Q: The target is an ARMC9 CTLH-like domain-containing protein from Mesangiospermae: MVLITTFSKLEVSILRYYIVQAVQFGRKDKLTEFFGIYGNDLLQSGQDWTPWFAIPYLKNPSLDPQFRVYFSREWFDALHLSFRNFLSEIFNGTHILQQKLCLMF

The starting nanobody, numbered sequentially, is: QVQLQESGGGLVQAGGSLRLSCAASGRAFGKYIFGWYRQAPGKERELVATITPGFRTIYADSVRGRFTIARDNAKNTVYLQMNSLNPEDTAVYYCNAFGEEDDDDTSRAYWGQGTQVTVSS

Predicted starting complex, target first:
Amino acid sequence: MVLITTFSKLEVSILRYYIVQAVQFGRKDKLTEFFGIYGNDLLQSGQDWTPWFAIPYLKNPSLDPQFRVYFSREWFDALHLSFRNFLSEIFNGTHILQQKLCLMF
Amino acid sequence: QVQLQESGGGLVQAGGSLRLSCAASGRAFGKYIFGWYRQAPGKERELVATITPGFRTIYADSVRGRFTIARDNAKNTVYLQMNSLNPEDTAVYYCNAFGEEDDDDTSRAYWGQGTQVTVSS
Repeated sequence: MVLITTFSKLEVSILRYYIVQAVQFGRKDKLTEFFGIYGNDLLQSGQDWTPWFAIPYLKNPSLDPQFRVYFSREWFDALHLSFRNFLSEIFNGTHILQQKLCLMF
Repeated sequence: QVQLQESGGGLVQAGGSLRLSCAASGRAFGKYIFGWYRQAPGKERELVATITPGFRTIYADSVRGRFTIARDNAKNTVYLQMNSLNPEDTAVYYCNAFGEEDDDDTSRAYWGQGTQVTVSS
């Protein structure tokens, strides 16, 4: 089902965004705490989260070829577009609510 | 640059226990995240357990409460204690290390050769 698949991909992307923001704001402590509480649940999501568990221990994940895309504006803009499109599917084109929620980005 | 060698696999009856060991070479043992993966015939490789440099552990639901991962930084060794084994645990078990070298920013995965665990009913 397209909507269910779209939600799963969006959830993964939002979680990755949280991880990236925590790195950029110097909150390695928040990441180790987050993975300690939710790591098991992340593993059950069907995505390979193992490389992401290592991020708090990497010197410069923004320079690592595996992760640097997630620190880019292009990736954020793609996430923003994906979130907007998801809202359009849920609200059947209710433009005003969709627009307000997208501004949260 | 990291070499991993598993040992401790074998044949065991259901309900039994095994302890796997993974000897690691290299200077950065304490900085790597380690894990145990397994692959049963015809199935995809799956994560069993992982342990961070800070000794935080994460387990797959299928093994939680039965398996324990540990690391001994002094011996450069990672362990997987497997208790209450059942036939569904039969697989090749692989040690994995993930991290970066001191002199570059590229993270890499390193894999051992695997050790067979067979649980008879």

A: All structures and effects on binding here are a model's predictions, presumably reasonable but not measured.

Q: The first trial is F98W+E100Q, in CDR3. Phe98 packs against the target's Pro51, Ala54 and Gln66, while Glu100 touches its Leu58 and forms a salt bridge with Lys59. What happens?

A: Predicted affinity falls, and no reliable binding pose emerges. The larger ring may not fit, or the lost charge may matter; the pairing leaves this open.

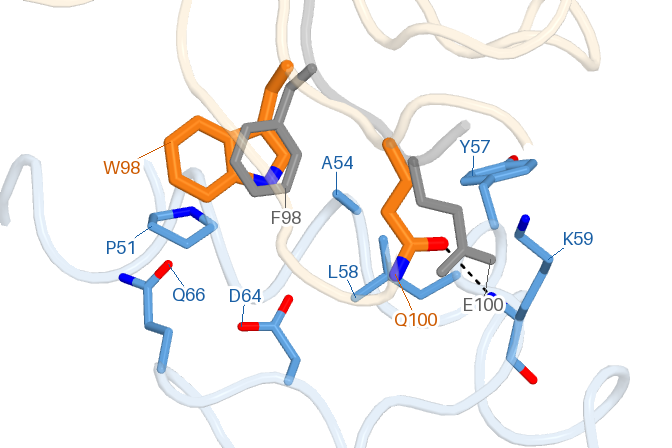
F98W+E100Q near target Pro51, Ala54 and Lys59, with old side chains gray, new ones orange and target residues blue. Dashes in these pictures mark polar contacts in a single prediction; the text follows the consensus of the predictions, so the two can differ.

Q: What about I58F, in CDR2? Ile58 lies against target Gly39, Asn40, Leu43 and Phe53.

A: The calculation favors it, making it the incumbent, or best design so far. Phe58 keeps those contacts and reaches target Phe35, probably filling this largely nonpolar patch more fully.

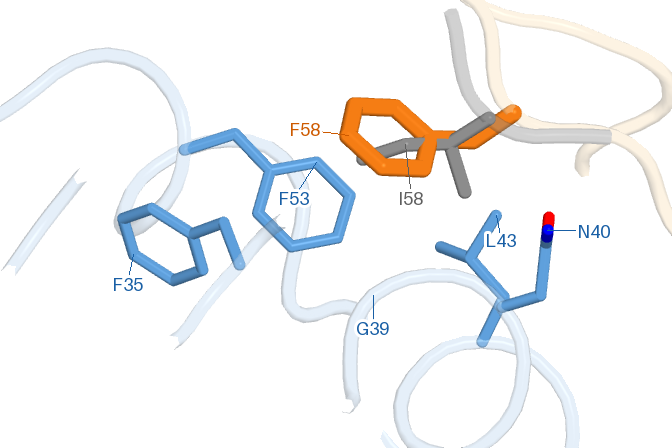
I58F among target Phe35, Gly39, Leu43 and Phe53.

Q: Next is I33V+Y59S. Ile33, in CDR1, touches target Phe53 and Ala54; Tyr59's backbone hydrogen-bonds to target Asn40 and Gln44.

A: This is a predicted gain, and both swaps carry forward. Val33 retains Ala54 and Ser59 retains Asn40. New hydrogen bonds join binder Tyr37 to target Asp48 and binder Ser107 to target Gln66. Smaller side chains may let the surfaces settle differently, but neither swap can be credited alone.

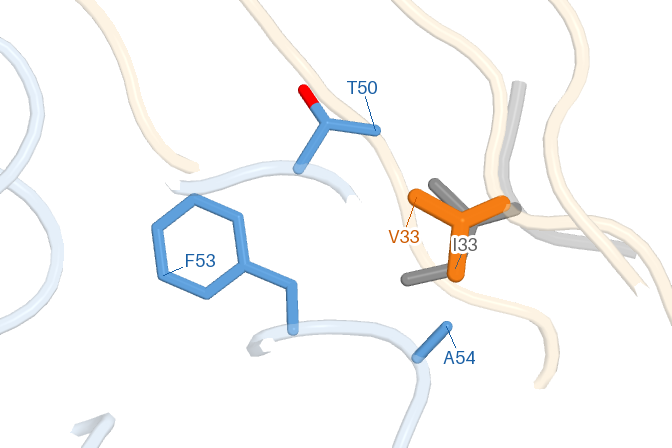
I33V beside target Thr50, Phe53 and Ala54.

Q: And T52P+F98L? Thr52 packs on and hydrogen-bonds to target Tyr57, and Phe98 now touches target Thr50 too.

A: It is expected to be a much weaker binder, so the incumbent stays. The pose shifts, leaving Pro52 without a stable partner and Leu98 against target Glu74 and Trp75. Proline lacks threonine's hydroxyl and constrains the backbone, which could unseat CDR2.

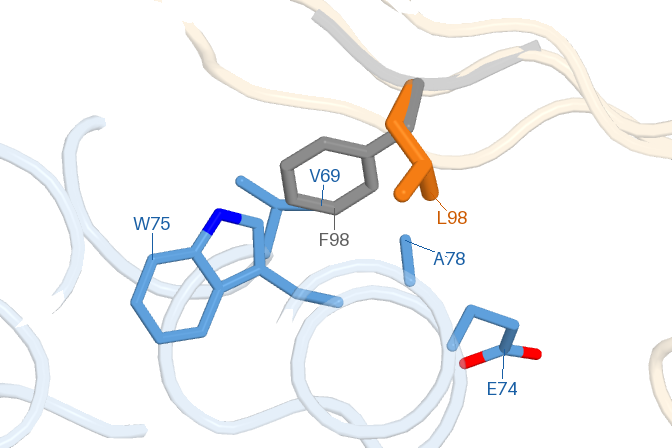
F98L near target Glu74 and Trp75, with the old binder laid onto the new pose.

Q: How does S107M fare? Ser107, in CDR3, hydrogen-bonds to target Asp64 and Gln66.

A: It is far inferior by the score. Met107 packs against target Pro51, Leu58 and Phe67, but only its backbone bond to Asp64 survives, and binder Phe98 loses target Ala54 and Gln66. Greasy bulk apparently cannot replace the small hydroxyl.

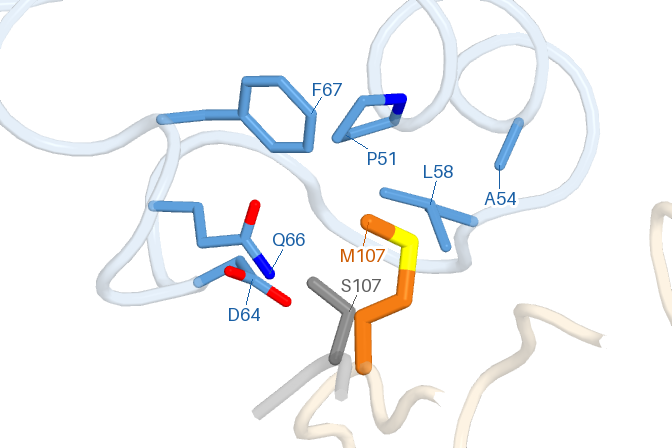
S107M among target Pro51, Leu58, Asp64 and Phe67.

Q: Consider G54D+D105Y. Gly54's backbone hydrogen-bonds to target Tyr57, and Asp105 touches target Leu63.

A: Predicted affinity rises, and this becomes the incumbent. Asp54 both packs on and hydrogen-bonds to Tyr57, while Tyr105 spreads across target Lys59, Asn60 and Leu63. Binder Arg56 also gains a bond to the backbone of target Thr32. Either swap could be helping by covering more surface.

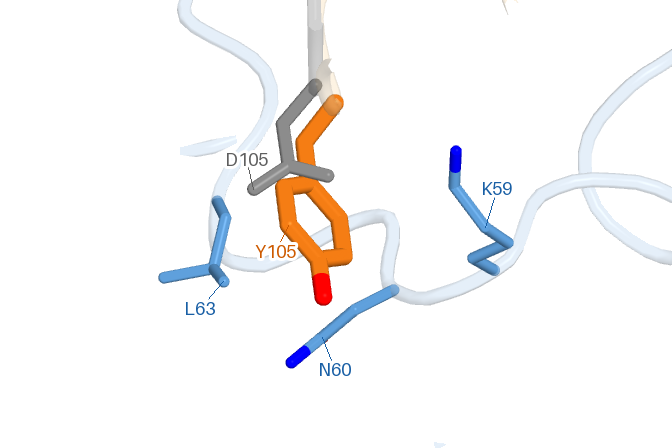
D105Y against target Lys59, Asn60 and Leu63.

Q: What of T52G+S107E? Thr52 holds target Tyr57; Ser107 touches target Leu58 and bonds to Asp64 and Gln66.

A: The calculation strongly disfavors it. Gly52 hardly reaches Tyr57, and Glu107 keeps its backbone bonds but brings a negative charge close to Asp64. Lost contact and repulsion may both contribute.

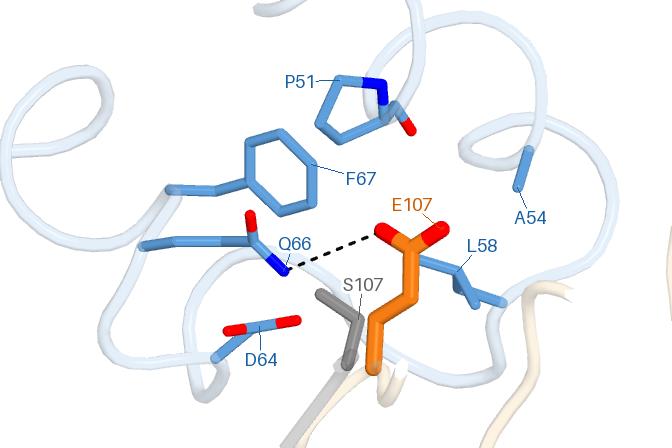
S107E near target Leu58, Asp64 and Gln66.

Q: Then T106V, where Thr106 rests on target Pro65?

A: Predicted affinity is essentially unchanged, and the incumbent stands. The similarly shaped valine also rests on Pro65, suggesting that the hydroxyl matters little.

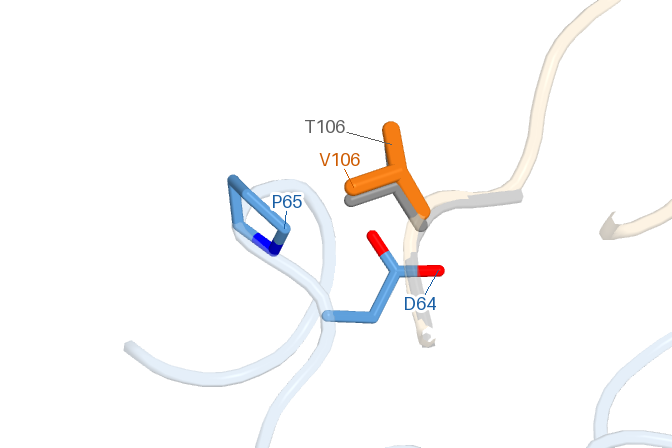
T106V beside target Asp64 and Pro65.

Q: T52W+S107T again replaces the binder's partners for target Tyr57 and for Asp64 and Gln66. With what result?

A: A predicted loss. Trp52 packs on target Thr32, Phe35, Pro56 and Tyr57 and bonds to Phe53's backbone, but loses the hydrogen bond to Tyr57. Thr107 loses the side-chain bond to Gln66. Binder Val33 also parts from target Phe53 and Tyr57, so the added bulk may displace neighbors.

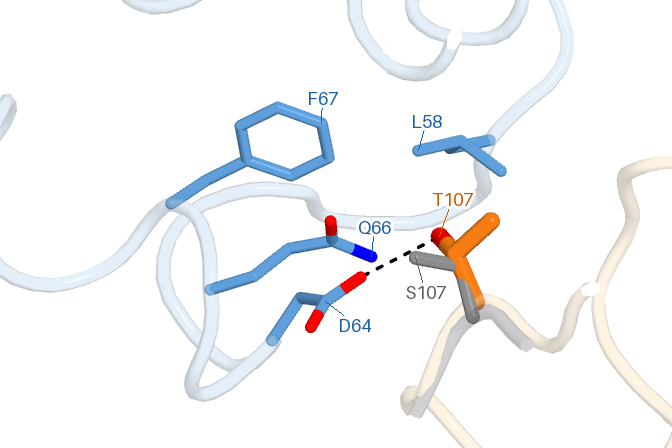
S107T near target Leu58, Asp64 and Gln66.

Q: What does T50S+F58R do? The binder's Thr50 and Phe58 both touch target Leu43 and Phe53, and Phe58 also meets Phe35 and Gly39.

A: A weaker binder is expected. Ser50 only grazes Phe53, and Arg58 keeps just Gly39 and Phe53. Removing a methyl group and trading a ring for a charge probably leaves this nonpolar patch poorly covered.

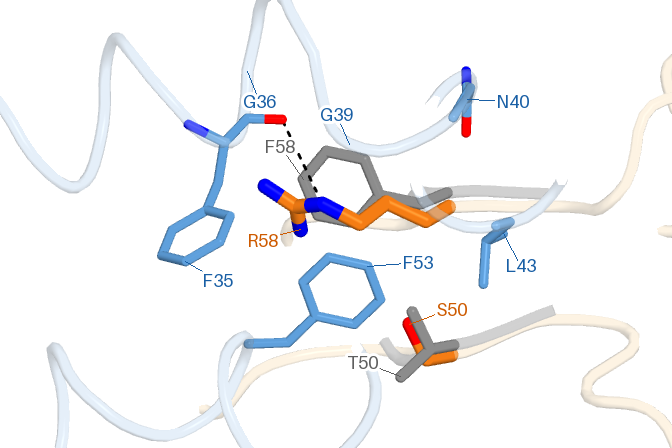
T50S+F58R facing target Phe35, Leu43 and Phe53.

Q: And T50W+S107Y? Binder Thr50 sits on target Leu43 and Phe53, and Ser107 bonds to target Asp64 and Gln66.

A: Predicted affinity falls sharply, and the model cannot place the nanobody with confidence. Large rings may overcrowd either site, though no contacts are available to show it.

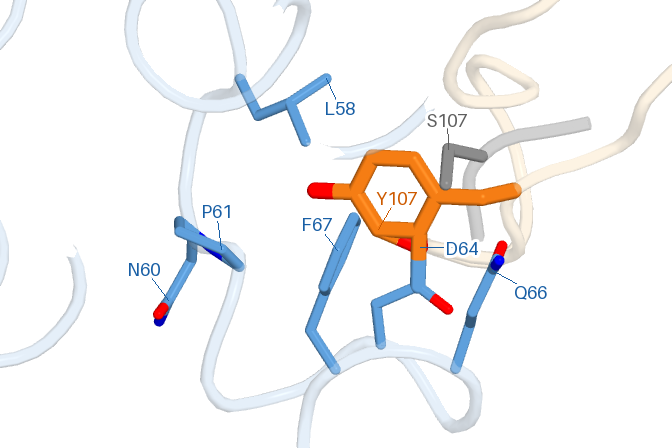
S107Y near target Leu58, Asp64 and Gln66.

Q: What about F98L alone? Phe98 touches target Pro51, Ala54 and Gln66.

A: It is about level by the score and is not kept. Leu98 packs on target Thr50, Pro51 and Ala54, so an aromatic ring seems optional. That points toward proline in the T52P+F98L loss, although the incumbent has since changed.

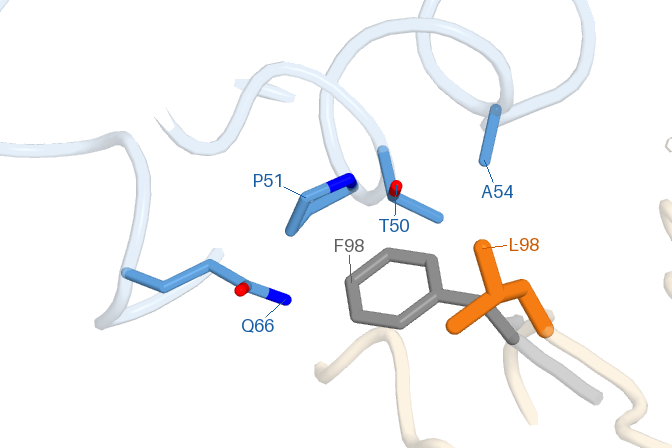
F98L beside target Thr50, Pro51 and Ala54.

Q: Now P53A+F58M. Binder Pro53 touches target Tyr57, and Phe58 covers target Phe35, Gly39, Leu43 and Phe53.

A: The pair is disfavored by the calculation. Ala53 still touches Tyr57, but Met58, like arginine, misses Phe35 and Leu43. A flexible chain may fill the patch less well than a ring, though losing proline's rigidity could also count.

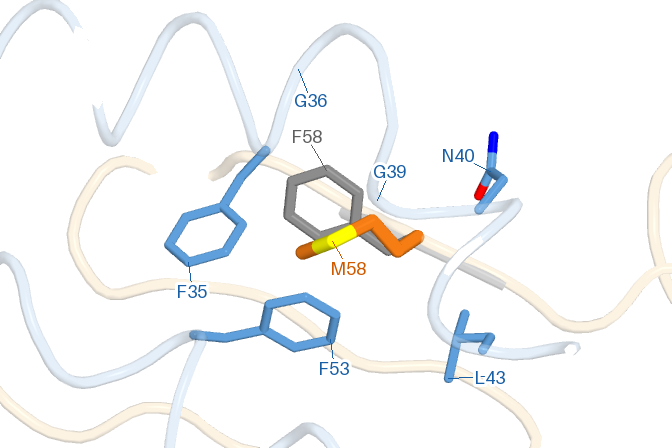
F58M near target Phe35, Gly39, Leu43 and Phe53.

Q: How about D104N? Asp104's backbone hydrogen-bonds to target Lys59.

A: There is no clear predicted gain or loss, so the incumbent remains. Asn104 makes little contact with Lys59, and binder Glu101 loses its backbone bond to that lysine. These bonds and the charge at 104 appear dispensable.

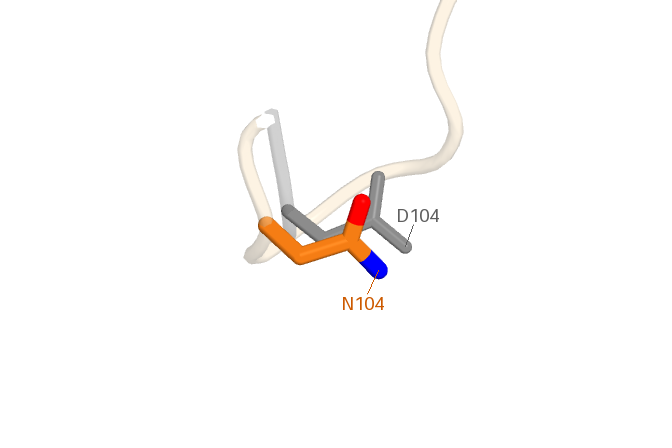
D104N, with no target residue close enough to be drawn.

Q: And F98Y, adding a hydroxyl to the ring that meets target Pro51, Ala54 and Gln66?

A: It is expected to bind about as well, and is not adopted. Tyr98 keeps Pro51 and Ala54 but loses Gln66. The hydroxyl forms no bond with the target and seems to add nothing.

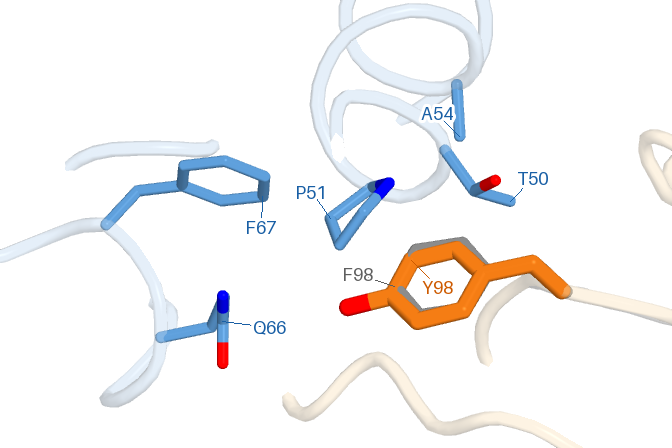
F98Y near target Pro51, Ala54 and Gln66.

Q: What happens with V33Y+E100K? Val33 now touches target Phe53, Ala54 and Tyr57; Glu100 packs on target Leu58 and Lys59 and bonds to the latter's backbone.

A: A large predicted loss, with no dependable pose. Tyrosine may be too big for valine's space, and the new lysine may repel Lys59, but their effects cannot be separated.

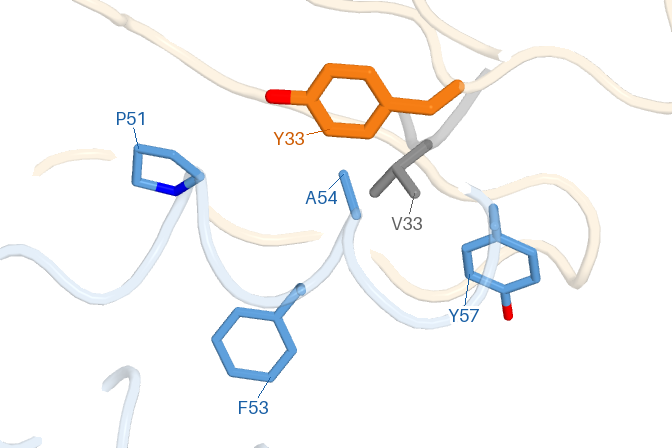
V33Y near target Phe53, Ala54 and Tyr57.

Q: Which design is best overall?

A: The one carrying I33V+G54D+I58F+Y59S+D105Y. It is far superior to the start by the score, with a confidently predicted interface: QVQLQESGGGLVQAGGSLRLSCAASGRAFGKYVFGWYRQAPGKERELVATITPDFRTFSADSVRGRFTIARDNAKNTVYLQMNSLNPEDTAVYYCNAFGEEDDDYTSRAYWGQGTQVTVSS

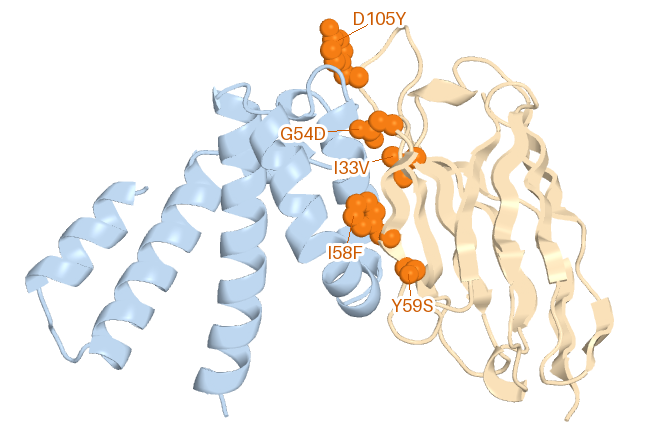
The whole final complex, target pale blue and binder pale orange, with side chains that differ from the start as orange spheres.

Q: What does this target want from a binder?

A: The predictions favor nonpolar cover for the target's Phe35, Leu43 and Phe53, best supplied by binder Phe58 with Thr50 beside it. Around target Tyr57, they favor compact Val33 and Pro53, with hydrogen bonds from Thr52 and Asp54.

In CDR3, they favor the small hydroxyl of Ser107 against target Asp64 and Gln66, and the best design sets acidic Glu100 and aromatic Tyr105 against target Lys59. Position 98 accepts phenylalanine, leucine or tyrosine, while 104 and 106 tolerate conservative swaps.

The clearest thing to avoid is methionine at 107. On the weaker evidence of paired swaps, the predictions also discourage other replacements for Ser107, replacing Thr52 or Glu100, flexible chains at 58, and large rings at 33 or 50.